Student: The target is protein acetyllysine N-acetyltransferase: MMDSLTGDDELRRLRDRLGATDWRNIVVLTGAGISVASGLPTYRGPGGLWTRPEAEEVPDAAMMERDPSRVWSLFGPLRGPLQAATPNAAHVALAQWQARLPPGRSFTLVTQNVDGLHTRAGSREVVELHGSLLHTRCVNPDCGTTPFEDLQEHIQAPVCVRCGQPLRPDVTLFNEPLPVDAEWAAKRALRECDLFLAVGTSGTVAPASSFVRGAKYAGAWTLLLNLTPMQPRHPDFDQEVLGRAEELLPFLLNS

The starting binder is: QPTVKDVFYSDSILKYFFLSLLRNTENEEEREERLEFFRQVLYAYFGIDDFDEEEFEKILKLFR

The predicted pose of the binder on its target:
């Protein structure tokens, strides 16, 4: 169904336009749709902690404050299965596009995903709006440490060796504000954006919902690549292309 | 304003949390309890007060 909404001639014209323009400041926003072909981690094995929540509580800031080990019991076990997932051709195409841009151009990849697959595909300086499931950080804002890669499937909260406070998964929990540095980096990149590309997300949930309008105000051409159409169509996207990201991006970007 | 589909594309934690809960149920009664919990979360956190179970099942198939 998806391919029937975007014809071969339309795709060729889009590829030609993308290749013919000397883009100075590219911003790419990605969401869950770009990772569909990489295999999402599941808890289909015996009795994972997510399979039987006793209180049916969402993992939010309050849970992290009152019971850090409960948060870890929910997220730590995801680390193994997530590592078994692999970057797909869409992740690779974006990394290769970034790598071949001329000097003096900017390429800012902003992701709502926490799967780390952009970095594993070779993308550099990825702005992770919601953090990374494969990173750990200290809860203490005064500690001065930064988030670090951590592949351990902790089931109890580890303790920060520097300040003695609990460590946490470096992901934005329910009802938490986004990391300030990530949100600021995304907004800064949009100020002079001339190409805005959303892949596998419509970008309609805050704060990403302001990104396409910000790109439009900066004069960017705005393009949406997603599996399913927006209904109604978003007024700030100049073009919407339907299809699987791992098929569309290698073709459109000559990867 | 956002749909359930928009939220799933945009919120990885909600995606992982509810995919895990719904795919590992042992019976229909447990599944219905977890769907009702999910409705409560959508309302409380996103203001979505009506969701279509059939549309939700289509979303789950996209993220298999």
């Amino acid at each position: 169904m998806m391919d029937s909404l975007t014809g071969d001639d339309e795709l060729r014209r889009l590829r030609d336009r993308l290749g013919a323009t000397d883009w100075r400041n590219i911003v790419v926003l990605t969401g869950a749709g770009i990772s569909v072909a990489s295999g999402l981690p599941t808890y289909r094995g015996p009795g994972g902690l997510w399979t039987r929540p006793e209180a049916e509580e969402v993992p939010d800031a309050a849970m992290m404050e009152r019971d850090p080990s409960r948060v870890w019991s929910l997220f730590g076990p995801l680390r193994g299965p997530l590592q078994a997932a692999t970057p797909n051709a869409a992740h690779v195409a974006l990394a290769q596009w970034q790598a071949r841009l001329p000097p003096g151009r900017s390429f800012t990849l902003v992701t709502q995903n926490v799967d780390g697959l952009h970095t594993r595909a070779g993308s550099r300086e990825v702005v992770e709006l919601h953090g990374s499931l494969l990173h750990t950080r200290c809860v203490n804002p005064d500690c001065g440490t930064t988030p670090f890669e951590d592949l351990q499937e902790h089931i109890q909260a580890p303790v920060c060796v520097r300040c003695g406070q609990p460590l946490r998964p470096d992901v934005t929990l329910f009802n938490e504000p986004l990391p300030v540095d990530a949100e600021w980096a995304a907004k800064r990149a949009l100020r002079e954006c001339d190409l805005f590309l959303a892949v596998g997300t419509s970008g309609t949930v805050a704060p990403a919902s302001s990104f396409v309008r910000g790109a439009k105000y900066a004069g960017a051409w705005t393009l949406l690549l997603n599996l399913t159409p927006m209904q109604p169509r978003h007024p700030d996207f100049d073009q919407e292309v339907l299809g699987r990201a791992e098929e569309l991006l290698p073709f459109l970007l000559n990867s | 304003q956002p749909t359930v589909k928009d939220v799933f594309y945009s919120d990885s934690i909600l995606k992982y949390f509810f995919l895990s809960l719904l795919r590992n149920t042992e019976n229909e009664e447990e599944r219905e309890e977890r769907l009702e919990f999910f409705r409560q979360v959508l309302y409380a956190y996103f203001g979505i007060d009506d969701f279509d179970e059939e549309e939700f099942e289509k979303i789950l198939k996209l993220f298999r």

Tutor: Every structure here, and every verdict on whether binding rises, falls or holds, is computed rather than measured.

Student: The first candidate combines p.Tyr9Leu, p.Ser12Pro and p.Phe46Tyr. Binder Tyr9 lies against target Ala32, Gly33, Thr201 and Asn226; Ser12 touches target Val114 and hydrogen-bonds to the Gln112 backbone; Phe46 has no steady contact. Does the target get a stronger predicted partner?

Tutor: Yes, a stronger one, so this becomes the incumbent, the design that new swaps build on. Leu9 keeps a backbone hydrogen bond to target Ala32 and still meets Thr201. Pro12 gives up serine's bond and rests against target Val114 and His130, while Tyr46 grazes target Val205. Proline may steady the start of the binder's second helix, but no single swap can take the credit.

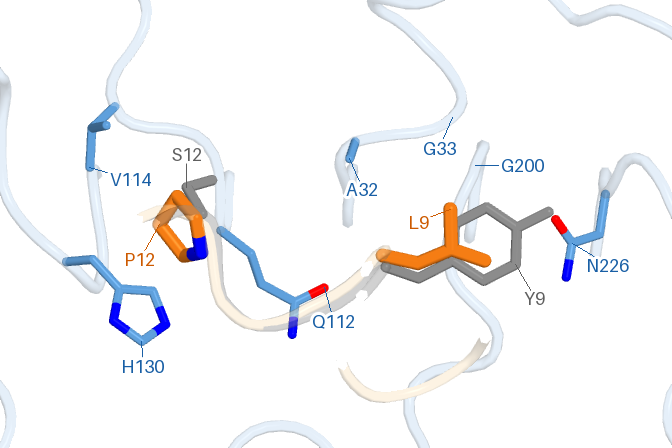
The swaps p.Tyr9Leu and p.Ser12Pro, with old side chains gray, new ones orange, and target residues including Ala32, Val114 and His130 blue. Each close-up shows one of several predicted models, with close polar atoms joined by dashes; only those that persist from model to model count as bonds in the text.

Student: Binder Phe8, in the first helix, only brushes target Ala32. True or false: p.Phe8Tyr costs predicted binding.

Tutor: True, and heavily. The binder has no reliable placement on the target. An added hydroxyl may be hard to accommodate here, but that faint contact does not explain the loss.

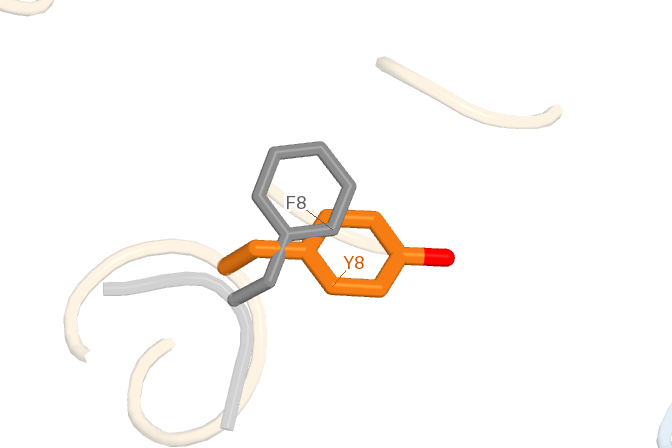
The swap p.Phe8Tyr, overlaid on the earlier design's pose.

Student: Binder Asp6 hydrogen-bonds to target Ser202 and Thr204, Pro12 meets target Val114 and His130, and Tyr46 grazes target Val205. Are p.Asp6Glu, p.Pro12Gly and p.Tyr46Val together bad news for binding?

Tutor: Yes, very bad news in the prediction, with no trustworthy pose. A longer acid might misalign the hydrogen bonds, and glycine might loosen the helix, but the three effects cannot be separated.

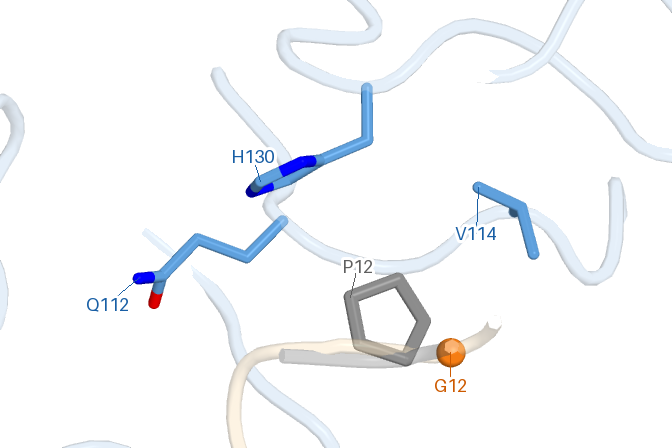
The swap p.Pro12Gly, overlaid on the earlier pose beside target Gln112, Val114 and His130.

Student: Binder Ser20, in the second helix, touches target Trp50. Is p.Ser20His likely to strengthen binding?

Tutor: Yes, the predicted gain is large, and this is the new incumbent. His20 reaches target Tyr43 and Leu74 as well as Trp50. Its ring probably fills space among these aromatic and hydrophobic side chains that little serine leaves empty.

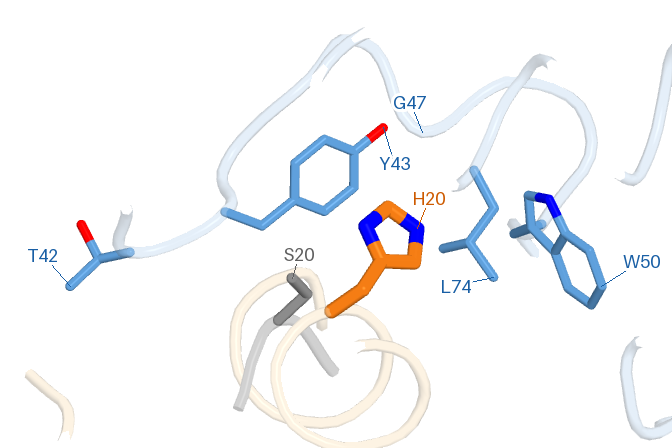
The swap p.Ser20His among target Tyr43, Trp50 and Leu74.

Student: Binder Ile13 nestles against target Phe75, Val171, Leu173 and Phe174. How does p.Ile13Leu alter recognition of the target?

Tutor: Predicted recognition worsens. Leu13 retains only target Phe75 and Leu173. Both side chains are equally large, but isoleucine branches nearer the backbone, a shape that seems to suit this hydrophobic pocket better.

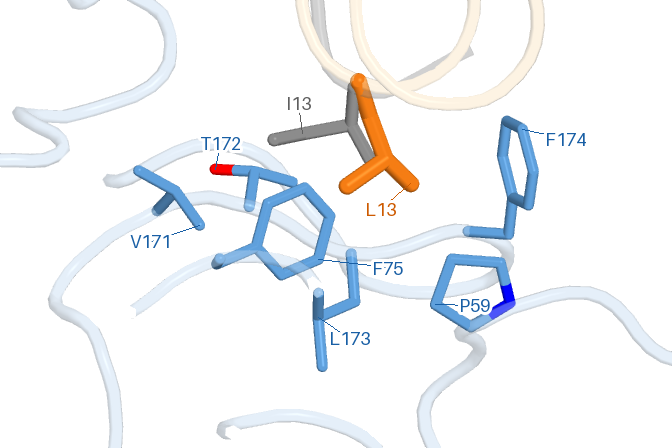
The swap p.Ile13Leu with target Phe75, Val171, Leu173 and Phe174.

Student: Binder Lys5 hydrogen-bonds to target Thr228, Lys15 skims target Ala32, and Leu21 leans on target Trp50. Do p.Lys5Leu, p.Lys15Glu and p.Leu21Asp make a stronger partner than the incumbent?

Tutor: No, a far weaker one is predicted, and the binder shifts position. Leu5 touches target Thr228, Glu15 skims target Ala32 and Leu40, and Asp21 forms a salt bridge with target Arg44. That bridge may be poor compensation for hydrophobic contact with tryptophan, though any of the swaps could contribute.

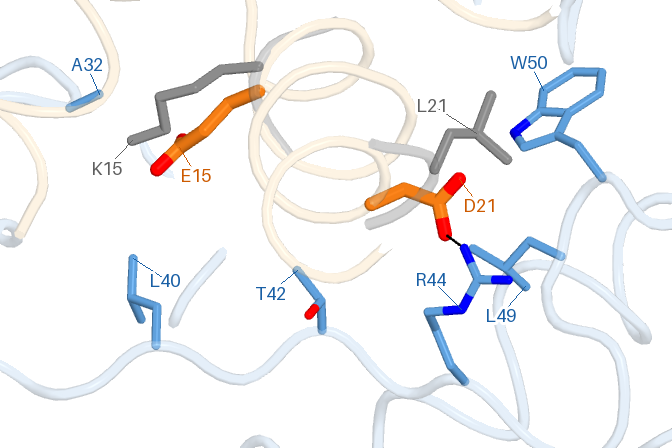
The swaps p.Leu21Asp and p.Lys15Glu near target Ala32, Leu40, Arg44 and Trp50, with the old binder overlaid on the new pose.

Student: Binder Leu9 contacts target Ala32 and Thr201. True or false: p.Leu9Met sacrifices some binding.

Tutor: False; predicted binding is about the same, and the incumbent stays. Met9 loses target Thr201 but keeps both the contact and the backbone bond with Ala32. That bond needs no particular side chain, which may explain the tolerance.

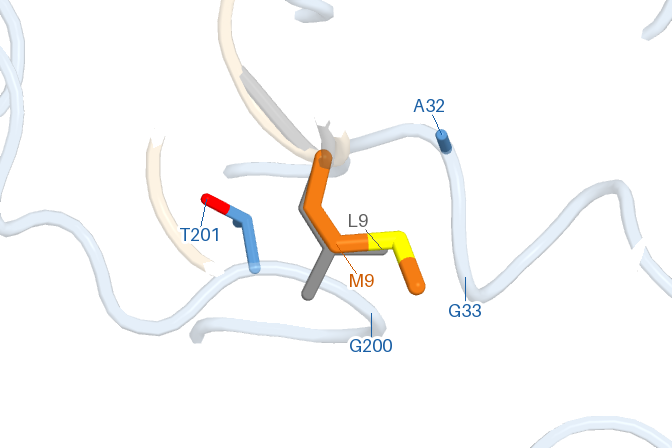
The swap p.Leu9Met beside target Ala32 and Thr201.

Student: Is p.Lys5Leu alone bad news, given binder Lys5's hydrogen bond to target Thr228?

Tutor: No, it is good news for predicted binding, and this candidate becomes the incumbent. Leu5 lies against target Thr228, perhaps favoring its methyl group. Binder Leu19 also gains contact with target Thr42, and binder Arg23 hydrogen-bonds to it. The earlier triple's loss therefore points to p.Lys15Glu, p.Leu21Asp or the combination.

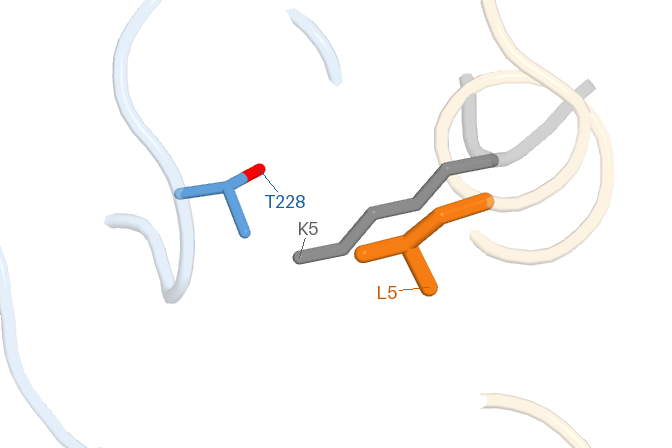
The swap p.Lys5Leu next to target Thr228.

Student: Binder Ser10 bonds to target Gln112 and Thr201 and touches Val205; Arg23 bonds to target Thr42; Phe37 lies along target Glu56 and Glu57. Are p.Ser10Ala, p.Arg23Lys and p.Phe37Trp likely to strengthen binding?

Tutor: No, they are predicted to weaken it greatly. Ala10 keeps only target Val205, and Lys23 hardly reaches target Thr42. Trp37 adds target Val58 and a bond to the Glu56 backbone, apparently too little to offset the losses. The blame cannot be divided from this candidate alone.

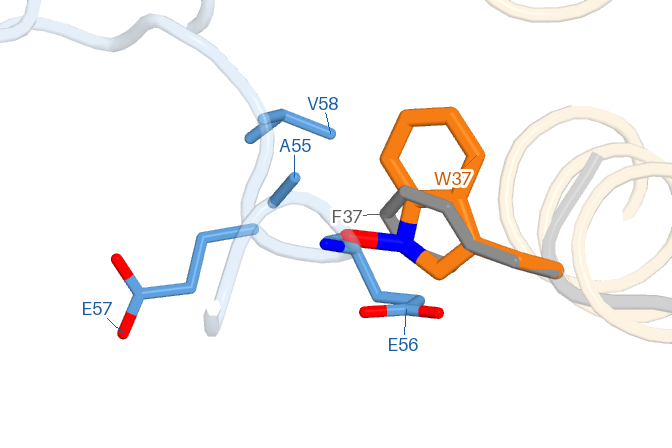
The swap p.Phe37Trp alongside target Glu56, Glu57 and Val58.

Student: Binder Ser10 has those same partners, while Glu36 and Gln40, in the third helix, have no lasting target contact. How do p.Ser10Ala, p.Glu36Ser and p.Gln40Phe alter recognition?

Tutor: Computed recognition worsens sharply, leaving no dependable pose from which to read contacts. The third helix might be disturbed, but that is a guess.

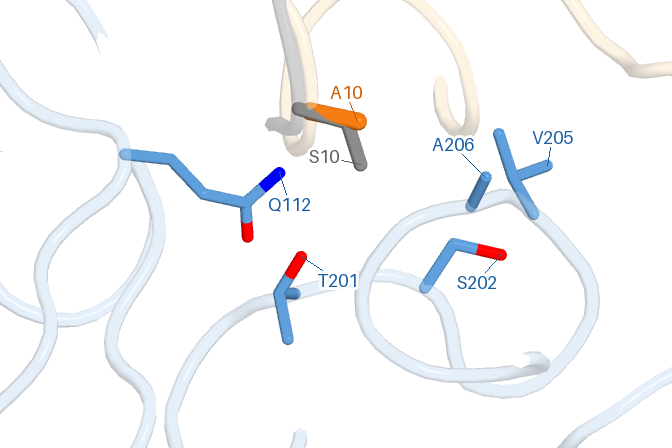
The swap p.Ser10Ala near target Gln112, Thr201 and Val205.

Student: Binder Asn24, in a loop, hydrogen-bonds to the backbone of target Tyr43. Does p.Asn24Lys give the target a stronger partner?

Tutor: No, a much weaker one is expected. Lys24 merely brushes target Tyr43, Arg44, Pro46 and Thr51, and binder Leu19 and Arg23 let go of target Thr42. The short amide probably pins this loop, whereas lysine is longer and brings positive charge near the target's arginine.

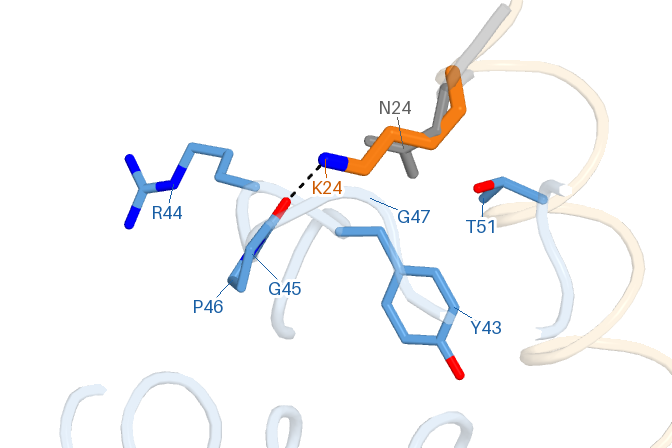
The swap p.Asn24Lys with target Tyr43, Arg44, Pro46 and Thr51.

Student: Binder Tyr45, in the third helix, rests on target Phe174 and Asn175 and hydrogen-bonds to the latter. True or false: p.Tyr45Gly costs binding.

Tutor: True, predicted binding drops. Gly45 makes no steady contact. Losing the ring and hydroxyl is the likely cause, and glycine also tends to destabilize helices.

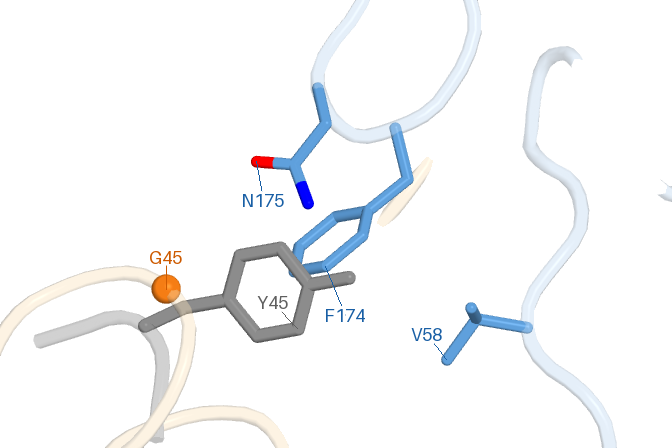
The swap p.Tyr45Gly beside target Val58, Phe174 and Asn175.

Student: Binder Tyr16 sits against target Leu78, Val114 and Leu133. Is p.Tyr16Leu bad news?

Tutor: Neither good nor bad for modelled binding, so Tyr16 stays. Leu16 only grazes target Leu40, Val114 and Leu133, and binder Leu19 and Arg23 again lose target Thr42. This suggests that neither the ring nor those Thr42 contacts are essential.

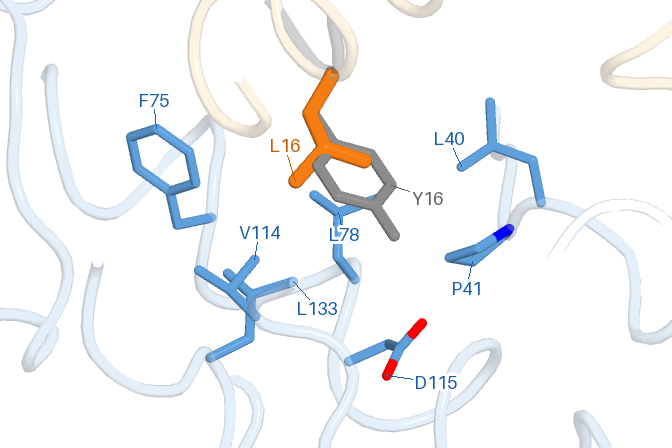
The swap p.Tyr16Leu among target Leu40, Leu78, Val114 and Leu133.

Student: Is p.Ser10Ala alone likely to strengthen binding, with binder Ser10 meeting target Gln112, Thr201 and Val205?

Tutor: No, it is predicted to be about neutral, and the incumbent stands. Ala10 keeps its backbone bond to target Gln112 and its contact with Val205, so the lost Thr201 bond looks dispensable. The large losses in both triples containing this swap probably involve their other swaps.

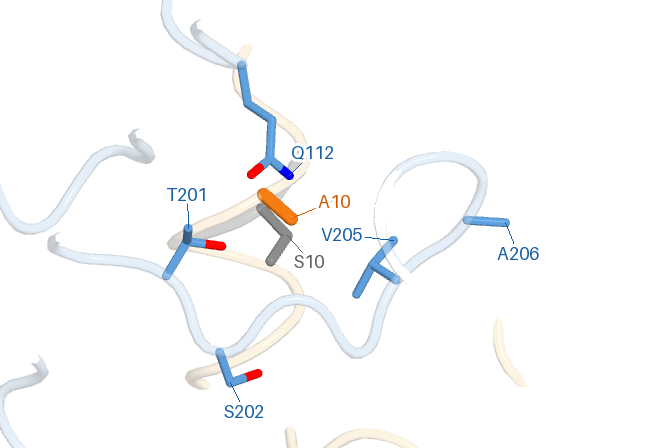
The swap p.Ser10Ala with target Gln112, Thr201 and Val205.

Student: Binder Phe37 lies along target Glu56 and Glu57. How does p.Phe37Trp by itself alter recognition?

Tutor: Predicted recognition worsens. Trp37 touches the same glutamates, but binder Arg34 loses its bond to the target Trp50 backbone, and binder Tyr45 its bond to target Asn175. The bulkier ring may nudge the third helix. The drop is smaller than when p.Ser10Ala and p.Arg23Lys accompany it, so it seems to explain only part of that result.

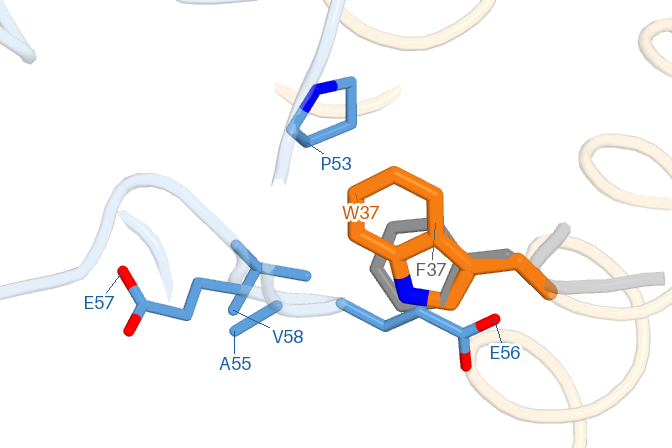
The swap p.Phe37Trp near target Pro53, Glu56 and Glu57.

Student: Binder Asn27 is a loop residue without steady target contact. Does p.Asn27Tyr make a stronger partner?

Tutor: No, a far weaker one by prediction. Tyr27 has no steady contact either; elsewhere, binder Tyr45 loses its bond to target Asn175 and binder Phe63 gains target Leu40. These changes hardly explain so large a drop. Asparagine may help shape the loop.

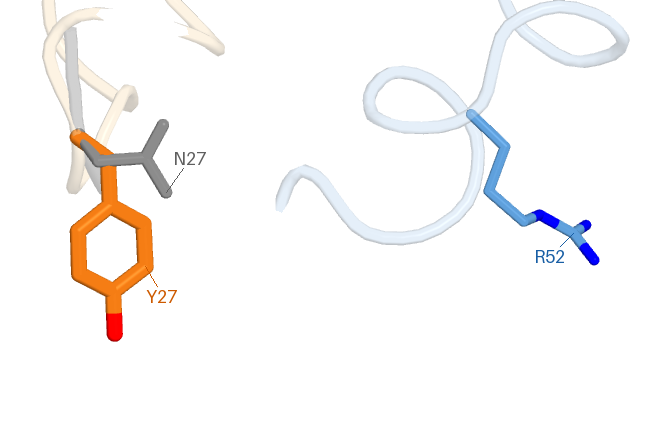
The swap p.Asn27Tyr near target Arg52.

Student: Which design is best overall?

Tutor: The incumbent carrying p.Lys5Leu, p.Tyr9Leu, p.Ser12Pro, p.Ser20His and p.Phe46Tyr. It is predicted to bind far better than the start, with a confidently modelled interface: QPTVLDVFLSDPILKYFFLHLLRNTENEEEREERLEFFRQVLYAYYGIDDFDEEEFEKILKLFR

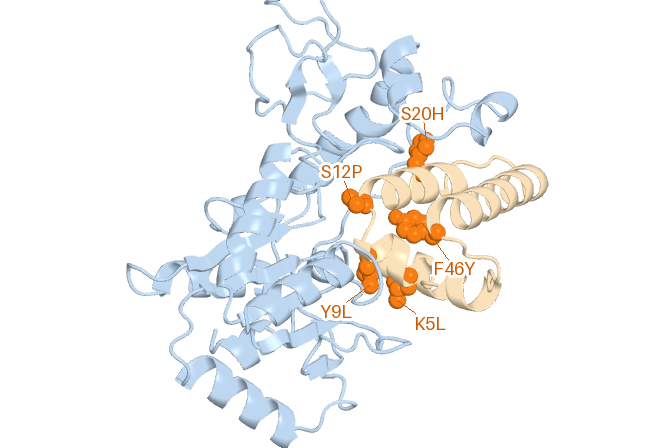
The whole final complex, with the target pale blue, the binder pale orange, and side chains that differ from the start as orange spheres.

Student: What does this target want from a binder?

Tutor: The predictions favor a closely fitted second helix: a ring such as His20 against target Tyr43 and Leu74, and beta-branched Ile13 against target Phe75, Val171 and Phe174. Binder Leu14 and Phe17 add hydrophobic contact with target Phe174, though neither is varied. Just beyond that helix, they favor Asn24's short amide bonding to the target Tyr43 backbone.

In the binder's first helix, they favor Leu5 over lysine beside target Thr228, and leucine or methionine at position 9 by target Ala32. Binder Asp6 bonds to target Ser202 and Thr204, and binder Pro12 meets target Val114 and His130, but support for both comes only from combined swaps. In the third helix, they favor aromatic Tyr45 on target Phe174 and Asn175, and Phe37 over tryptophan.

Binder positions 10 and 16 tolerate alanine and leucine respectively. The predictions disfavor tyrosine at 8 or 27, leucine at 13, lysine at 24, glycine at 45, and acids introduced together at 15 and 21. They also favor caution with residues that scarcely meet the target, since changing those can be very costly too.